The target is a MerR-like DNA binding protein from Bacillota.

Target sequence: MSKHITNYKPEDFAGLLNVSVKTLQRWDRDKILIAKRTPTDRRYYTYDQYLEFKGVTNDSNTKNNSC

Starting nanobody, numbered sequentially along the chain: QVQLVESGGGLVQAGGSLRLSCAVSGRTSSIVRTGWFRQAPGKEREFVAGIRRIGGTKYVADSAKGRFTISRDNAKNSVYLQMDSLKPEDTALYYCAALLRGYDESIGKYVASEYWGQGTQVTVSS

Computed backbone of the complex, before any changes:
């Protein structure tokens, strides 16, 4: 059921945001955008975290309503 | 582009309160998150509190939990940090930062980026 909820490796998430993996690592370290951790302490990012970015770029009505 | 202007810093005695403001101008609809960070002399910058634009989820560092409250006023494009029960160890330069995603015409892609204010000094005397 939840297999359709995508988690992203740092490399893949960086590609979605058009930033470097190094930038993502710095953002996690500086708590600008904190990565999730597996039980084995591997970084991953969630679809919800991607939606934060996608939502602001795909909703021009939100831009108008913010005024 | 966006511009971030902090205000509300100053000198306050221990146990006192301050309210920091971060006024955001420019492409504010591209903001993903806004947050407060601080840096004391000789130390690395550390996260204090942040707020997601969508859903409004708030994040507060352990050192500030129960004492600092972040809030947002979308009509004024402003984010606030209410700091109560201040301690001398809260003395630092406090920065507002925003995480954005916007379309970059030069490369034809949506790019995430960060922007920082110049900082406002908070000094807590014992």
């Amino acid at each position: 059921m939840s297999k359709h909820i995508t988690n992203y490796k740092p490399e893949d998430f960086a590609g979605l945001l058009n930033v470097s993996v190094k930038t993502l690592q710095r953002w996690d370290r500086d708590k600008i955008l904190i990565a999730k951790r597996t039980p084995t302490d591997r970084r991953y990012y969630t679809y919800d975290q991607y939606l934060e970015f996608k939502g602001v770029t795909n909703d021009s009505n939100t831009k108008n309503n913010s005024c | 582009q966006v511009q971030l202007v902090e205000s509300g810093g100053g000198l306050v005695q221990a146990g006192g309160s301050l309210r920091l403001s971060c006024a955001v101008s420019g492409r504010t609809s591209s903001i993903v998150r806004t947050g407060w960070f601080r840096q004391a002399p000789g130390k690395e910058r550390e996260f204090v509190a942040g707020i997601r634009r969508i859903g409004g989820t708030k994040y507060v560092a352990d050192s500030a939990k129960g004492r600092f409250t972040i809030s947002r006023d979308n009509a004024k494009n402003s984010v606030y940090l209410q700091m109560d029960s201040l301690k001398p160890e809260d003395t630092a330069l406090y920065y507002c930062a925003a995480l954005l995603r916007g379309y970059d015409e030069s490369i034809g892609k949506y790019v995430a980026s960060e922007y920082w204010g110049q900082g406002t000094q908070v000094t807590v005397s014992s």

All structures here are computed, and every verdict on binding is a prediction rather than a measurement.

Q: The first round puts serine in place of Gly55, a binder CDR2 residue with no lasting target contact. What happens?

A: Predicted affinity decreases sharply, and the model cannot place the binder reliably. Contacts do not explain this, though the loop may need glycine's flexibility here. The starting design remains the current lead.

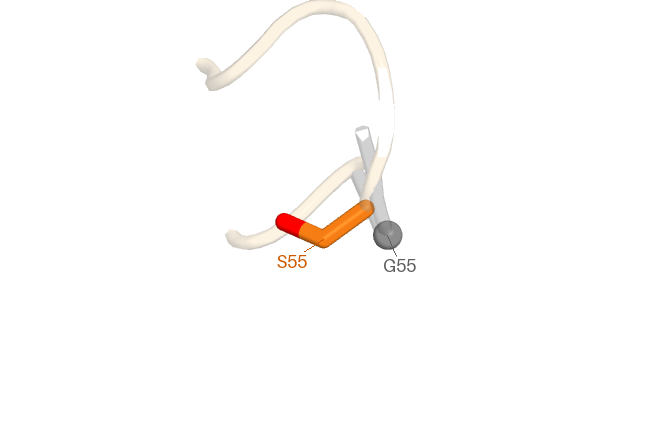
Serine in place of Gly55, with no target residue near enough to draw; close-ups show old side chains gray, new ones orange and target residues blue. Each close-up shows one of several predicted models, with close polar atoms joined by dashes; a bond that most other predictions lack is treated as absent in the text.

Q: What about histidine in place of Arg53 (CDR2), which grazes target Val56, and glutamate in place of Ala112 (CDR3)? The alanine shares a backbone hydrogen bond with target Leu17 and nestles against Leu17, Trp27 and Phe53.

A: The pair brings a large decrease in predicted affinity and no dependable pose, so it is dropped. Burying a charge among hydrophobic side chains is a plausible cause, though the histidine may contribute.

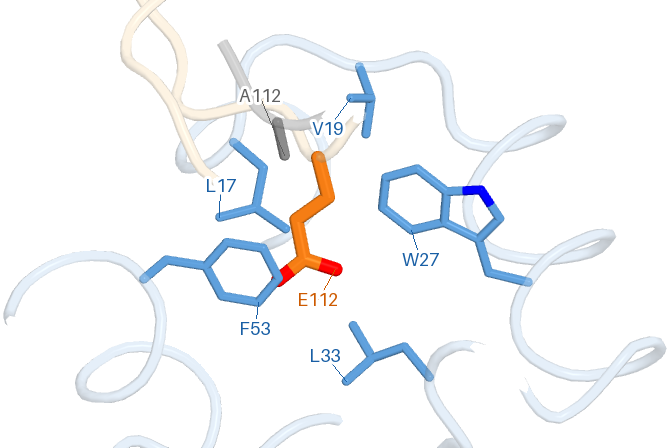
Glutamate in place of Ala112, near target Leu17, Trp27 and Phe53.

Q: Binder Ser30 (CDR1) brushes target Val56, and Glu114 (CDR3) forms a salt bridge with target Arg26. How do phenylalanine in place of Ser30 and isoleucine in place of Glu114 fare?

A: Predicted affinity falls steeply, the docking becomes uncertain, and neither is kept. Isoleucine cannot pair with arginine's charge, which may account for part of the loss.

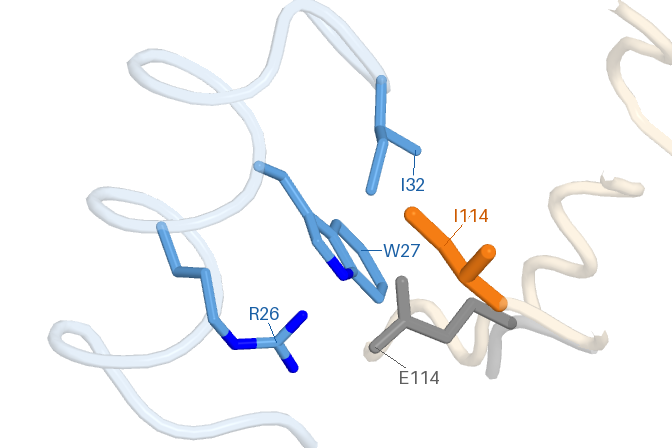
Isoleucine in place of Glu114, near target Arg26, Trp27 and Ile32.

Q: Binder Ile54 (CDR2) rests on target Gly55, and Leu99 (CDR3) on target Trp27, Ile32 and Phe53. What follows from glutamate in place of Ile54 and isoleucine in place of Leu99?

A: A large drop in predicted affinity leaves the current lead in place. No trustworthy pose emerges. Glutamate could be repelled by target Glu52, or isoleucine's earlier branch could fit the hydrophobic patch poorly.

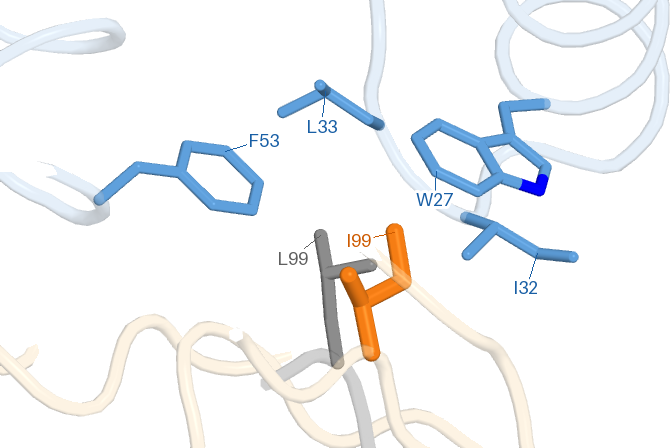
Isoleucine in place of Leu99, near target Trp27, Ile32 and Phe53.

Q: What does tyrosine in place of Ala112 do alone, where the alanine meets target Leu17, Trp27 and Phe53?

A: It decreases predicted affinity greatly and is set aside. The model finds no convincing complex. With the binder's backbone so close to the target, there is probably no room for a ring.

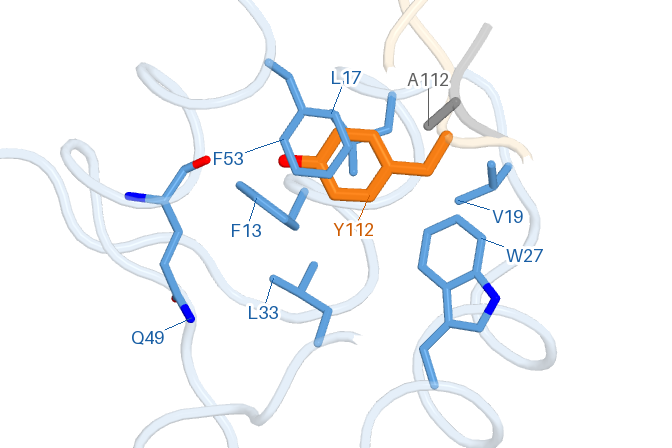
Tyrosine in place of Ala112, among target Leu17, Val19, Trp27 and Phe53.

Q: Binder Arg52 (CDR2) forms salt bridges with target Asp48 and Glu52. Arg101 (CDR3) hydrogen-bonds to target Leu16's backbone and lies against Phe53 and Thr57. What comes of tryptophan in place of Arg52 and tyrosine in place of Arg101?

A: Predicted affinity increases, and this becomes the current lead. The tryptophan leans on target Glu52 and hydrogen-bonds to it. The tyrosine preserves the old contacts and adds target Leu17 and Val56. Elsewhere, binder Arg53 pairs with target Asp59, Ile54 reaches target Val56, and Glu114 hydrogen-bonds to target Trp27. Rings that both cover surface and donate hydrogen bonds seem to suit these sites, though the credit cannot be divided.

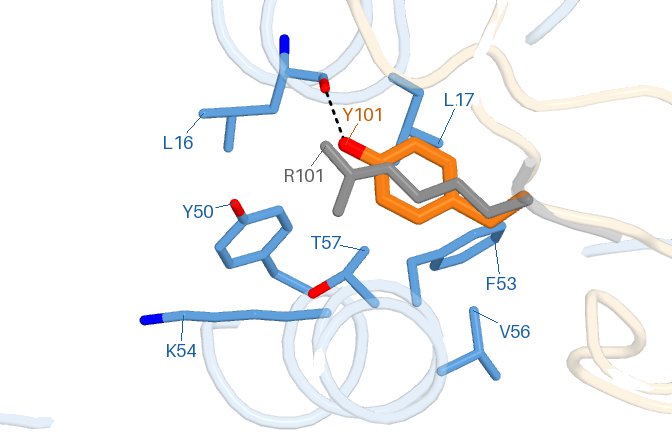
Tyrosine in place of Arg101, near target Leu16, Leu17, Phe53, Val56 and Thr57.

Q: Binder Ala112 still sits against target Leu17, Trp27 and Phe53. How does tyrosine in place of Ala112 behave in this background?

A: Modelled affinity again plunges, without a reliable pose, and the alanine stays. The aromatic substitutions apparently open no extra space here.

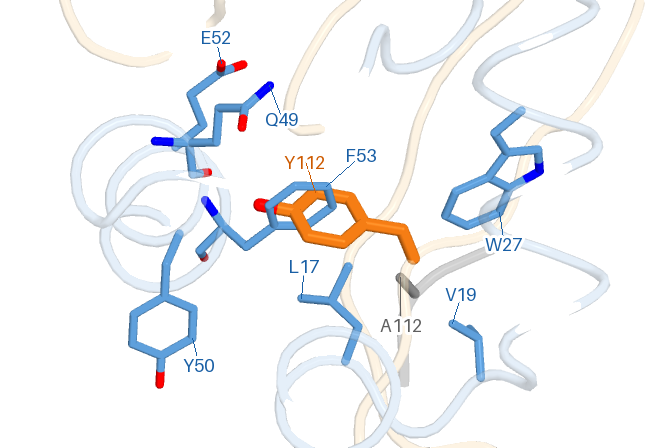
Tyrosine in place of Ala112, near target Leu17, Trp27 and Phe53.

Q: In CDR3, Lys109 lies against target Asn18, while Tyr110 hydrogen-bonds to Asn18 through its backbone and contacts target Thr57. What about arginine in place of Lys109 and tryptophan in place of Tyr110?

A: The round ends with decreased predicted affinity and no change of lead. Arginine only skims Asn18, and tryptophan keeps Thr57 but loses the hydrogen bond. Framework Phe37 also leaves target Lys31. The bulkier pair may nudge the loop away from Asn18.

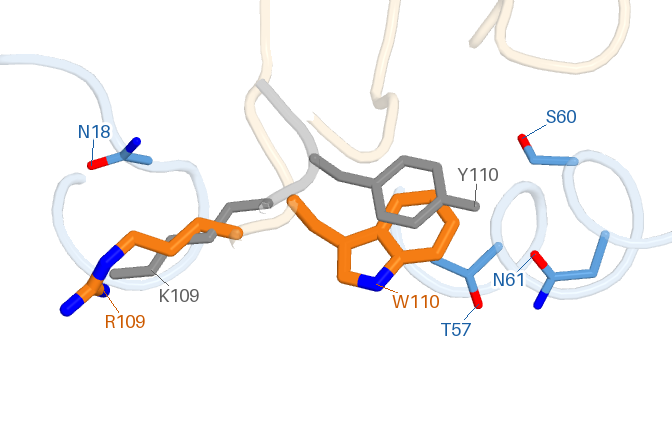
Tryptophan in place of Tyr110 and arginine in place of Lys109, near target Asn18 and Thr57.

Q: Binder Leu99 contacts target Trp27, Ile32 and Phe53, and Ser113 (CDR3) just reaches Trp27. What results from phenylalanine in place of Leu99 and aspartate in place of Ser113?

A: Both are discarded after a steep decrease in predicted affinity, with the pose unresolved. The ring may crowd a site that fits leucine, or the charge may sit badly beside Trp27.

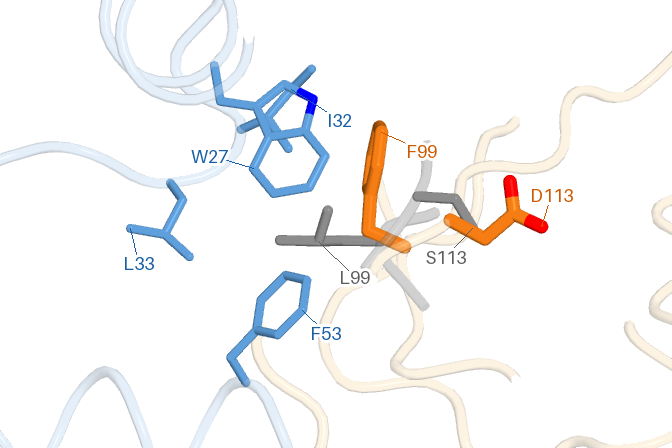
Phenylalanine in place of Leu99 and aspartate in place of Ser113, near target Trp27, Ile32 and Phe53.

Q: Binder Ile54 now touches target Gly55 and Val56. Does leucine in place of Ile54 matter?

A: Yes: predicted affinity increases, and the variant takes over as the current lead. Leucine settles against target Glu52, while binder Arg53 loses its salt bridge to Asp59. Branching farther from the backbone may fit this helix better, though contacts alone do not explain the gain.

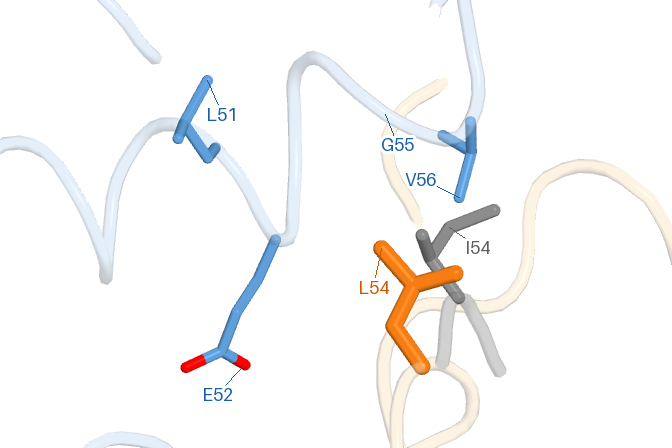
Leucine in place of Ile54, near target Glu52, Gly55 and Val56.

Q: Binder Ile31 (CDR1) grazes target Val56, and Leu54 rests on target Glu52. What happens with lysine in place of Ile31 and isoleucine in place of Leu54?

A: Predicted affinity decreases heavily, so the current lead holds. The binder shifts: lysine finds no stable partner, isoleucine only brushes target Glu52 and Asn58, and binder Val32 loses target Glu52, Phe53 and Val56. New contacts from binder Arg33 and Phe37 do not compensate. Since the previous lead tolerated Ile54, the lysine is the likelier disruption.

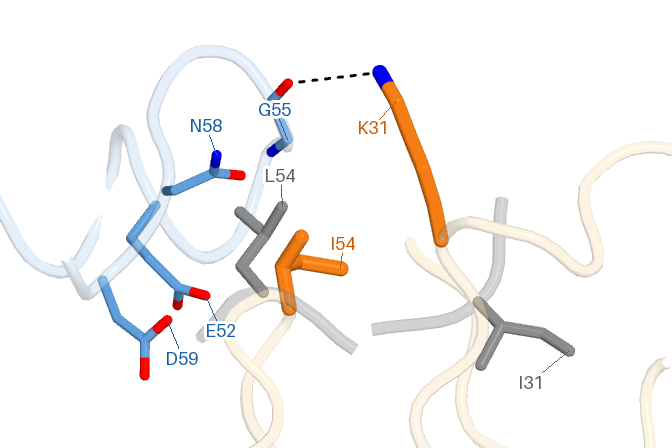
Isoleucine in place of Leu54 and lysine in place of Ile31, with target Glu52, Gly55 and Asn58.

Q: Binder Arg33 (CDR1) hydrogen-bonds to target Ile32's backbone and pairs with target Glu52, while Leu99 contacts target Trp27, Ile32 and Phe53. How about lysine in place of Arg33 and threonine in place of Leu99?

A: Computed affinity drops far below the current lead's, and no credible pose remains. Small, polar threonine probably covers the hydrophobic patch poorly, though lysine's share is unknown.

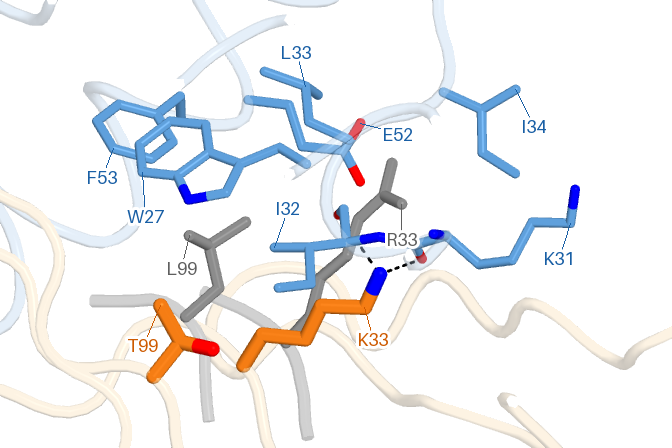
Lysine in place of Arg33 and threonine in place of Leu99, near target Trp27, Ile32, Glu52 and Phe53.

Q: What about tryptophan in place of Leu100 (CDR3), which skims target Phe53, and asparagine in place of Tyr110, which contacts target Asn18 and Thr57?

A: Predicted affinity decreases, and neither goes forward. Tryptophan makes no lasting contact. Asparagine retains the backbone bond to Asn18 but loses Thr57, so the pair may simply cover less of the target.

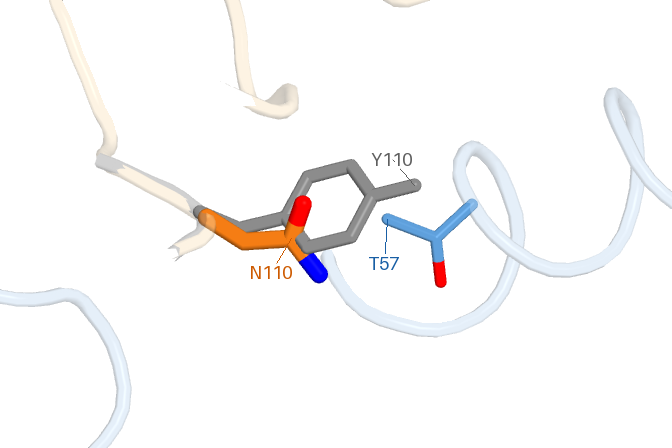
Asparagine in place of Tyr110, beside target Thr57.

Q: With Leu54 present, what does tyrosine in place of Ala112 do at the contact with target Leu17, Trp27 and Phe53?

A: Once more, a large decrease in predicted affinity comes with an uncertain pose, and the substitution is dropped. The consistency across backgrounds suggests a local size limit.

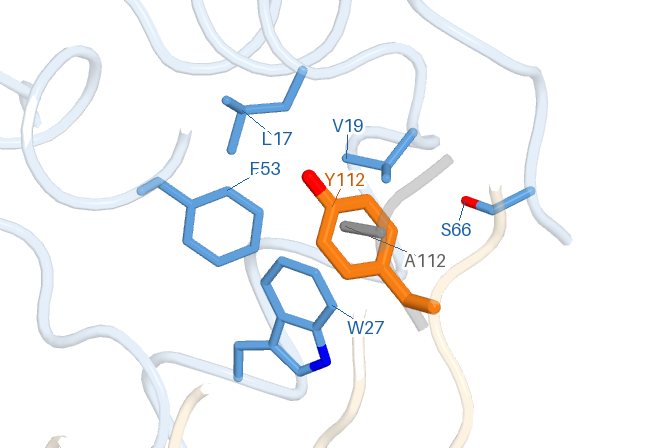
Tyrosine in place of Ala112, near target Leu17, Val19, Trp27 and Phe53.

Q: Binder Arg33 bonds to target Ile32 and Glu52, and Ala112 adjoins target Leu17, Trp27 and Phe53. What follows from isoleucine in place of Arg33 and leucine in place of Ala112?

A: The current lead stays, as predicted affinity falls sharply and the binder has no dependable placement. Even leucine may be too large at 112, although losing arginine's bonds could also matter.

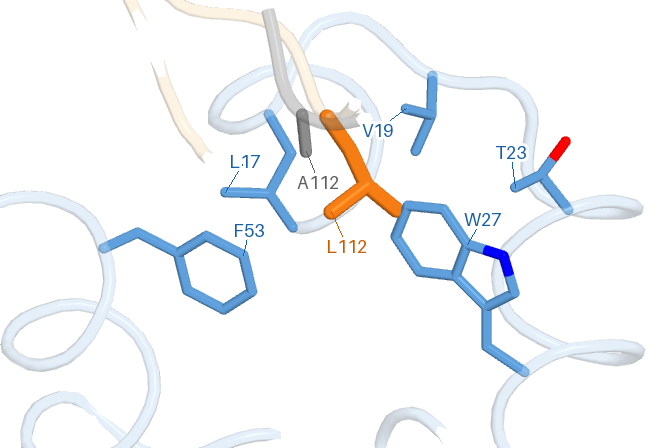
Leucine in place of Ala112, near target Leu17, Trp27 and Phe53.

Q: What about tryptophan in place of Arg33, the binder's link to target Ile32 and Glu52, together with serine in place of Gly55, which has no regular target contact?

A: Predicted affinity increases, making this the current lead. Tryptophan rests on target Ile32, and serine hydrogen-bonds to target Glu52 through both backbone and side chain. Binder Phe37 gains target Asp30 and Trp52 gains target Leu33 and Phe53, while Glu114 loses its packing against Trp27. Serine may take over arginine's role as Glu52's partner. Alone, it sharply lowered predicted affinity in the starting design, so its effect seems to depend on its neighbours.

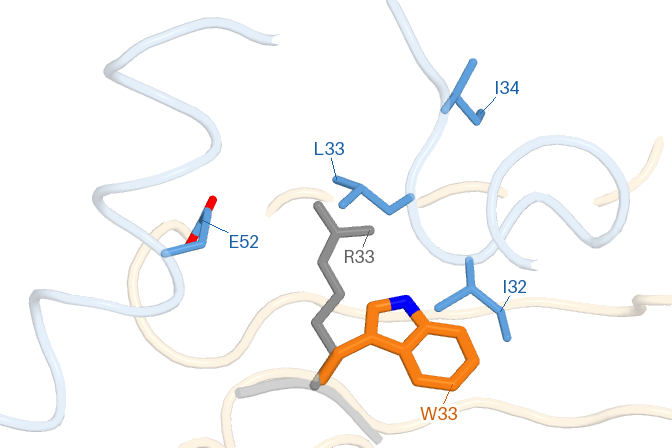
Tryptophan in place of Arg33, near target Ile32, Leu33 and Glu52.

Q: Binder Lys109 and Tyr110 still meet target Asn18, with the tyrosine also on Thr57. How do arginine in place of Lys109 and asparagine in place of Tyr110 fare?

A: Predicted affinity is essentially unchanged, and the current lead is retained. Both new residues touch the target only lightly, binder Tyr101 loses target Val56, and Ala112 loses target Trp27. Contacts do not explain why this costs so little; the rest of the interface may suffice.

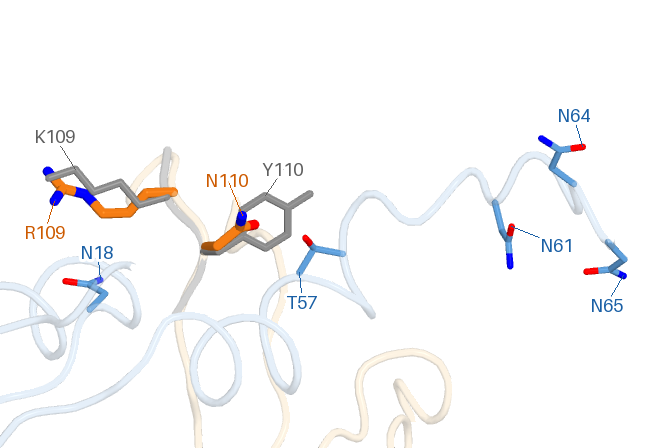
Asparagine in place of Tyr110 and arginine in place of Lys109, near target Asn18 and Thr57.

Q: Binder Tyr101 hydrogen-bonds to target Leu16's backbone and contacts Leu17, Phe53, Lys54, Val56 and Thr57, while Tyr110 meets target Asn18 and Thr57. What comes of arginine in place of Tyr101 and tryptophan in place of Tyr110?

A: Predicted affinity decreases greatly, and both are rejected. Arginine keeps only Phe53, tryptophan keeps only the backbone bond to Asn18, and binder Ala112 loses target Trp27. Losing Tyr101's broad coverage is a likely cause, though this round does not isolate it.

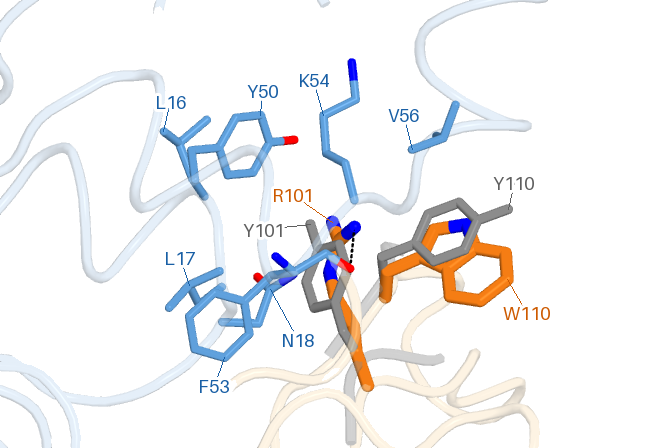
Arginine in place of Tyr101 and tryptophan in place of Tyr110, near target Leu16, Leu17, Asn18 and Phe53.

The best design overall carries Trp33, Trp52, Leu54, Ser55 and Tyr101, with a confidently modelled interface and far higher predicted affinity than the start.

Final sequence: QVQLVESGGGLVQAGGSLRLSCAVSGRTSSIVWTGWFRQAPGKEREFVAGIWRLSGTKYVADSAKGRFTISRDNAKNSVYLQMDSLKPEDTALYYCAALLYGYDESIGKYVASEYWGQGTQVTVSS

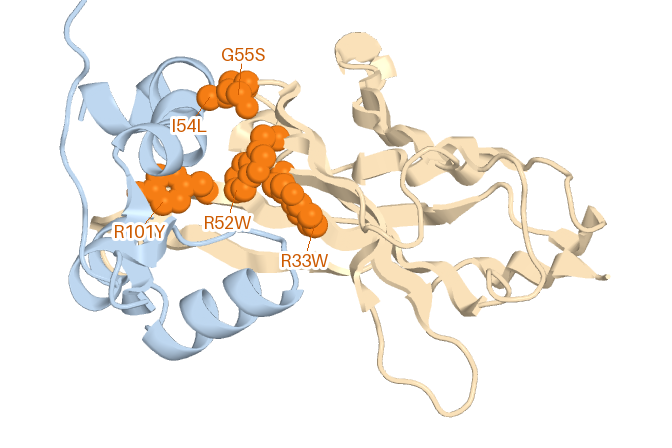
The final complex, with the target pale blue, the binder pale orange and side chains that differ from the start as orange spheres.

The predictions favor a binder that covers the target's hydrophobic surface around Leu17, Trp27, Ile32 and Phe53 with closely fitting side chains. In CDR3, that means leucine at 99, a small alanine at 112, and tyrosine at 101 to spread over the surface while bonding to target Leu16. Binder Glu114 supplies a charge partner for target Arg26, whereas positions 109 and 110, near target Asn18, can tolerate some change.

In CDR1 and CDR2, they favor hydrophobic Val32 and Leu54 against the target's Glu52 to Val56 stretch, and tryptophans at 33 and 52 against target Ile32 and Leu33. In that setting, binder Ser55 offers hydrogen bonds to target Glu52. Framework Phe37 and Phe47 cover target Asp30 to Ile32.

The clearest thing to avoid is bulk at binder position 112. Replacing Leu99 or Glu114, restoring arginine at 101, and putting a charge at 31 or 54 also look unfavorable in the predictions, though each was tried only alongside another substitution.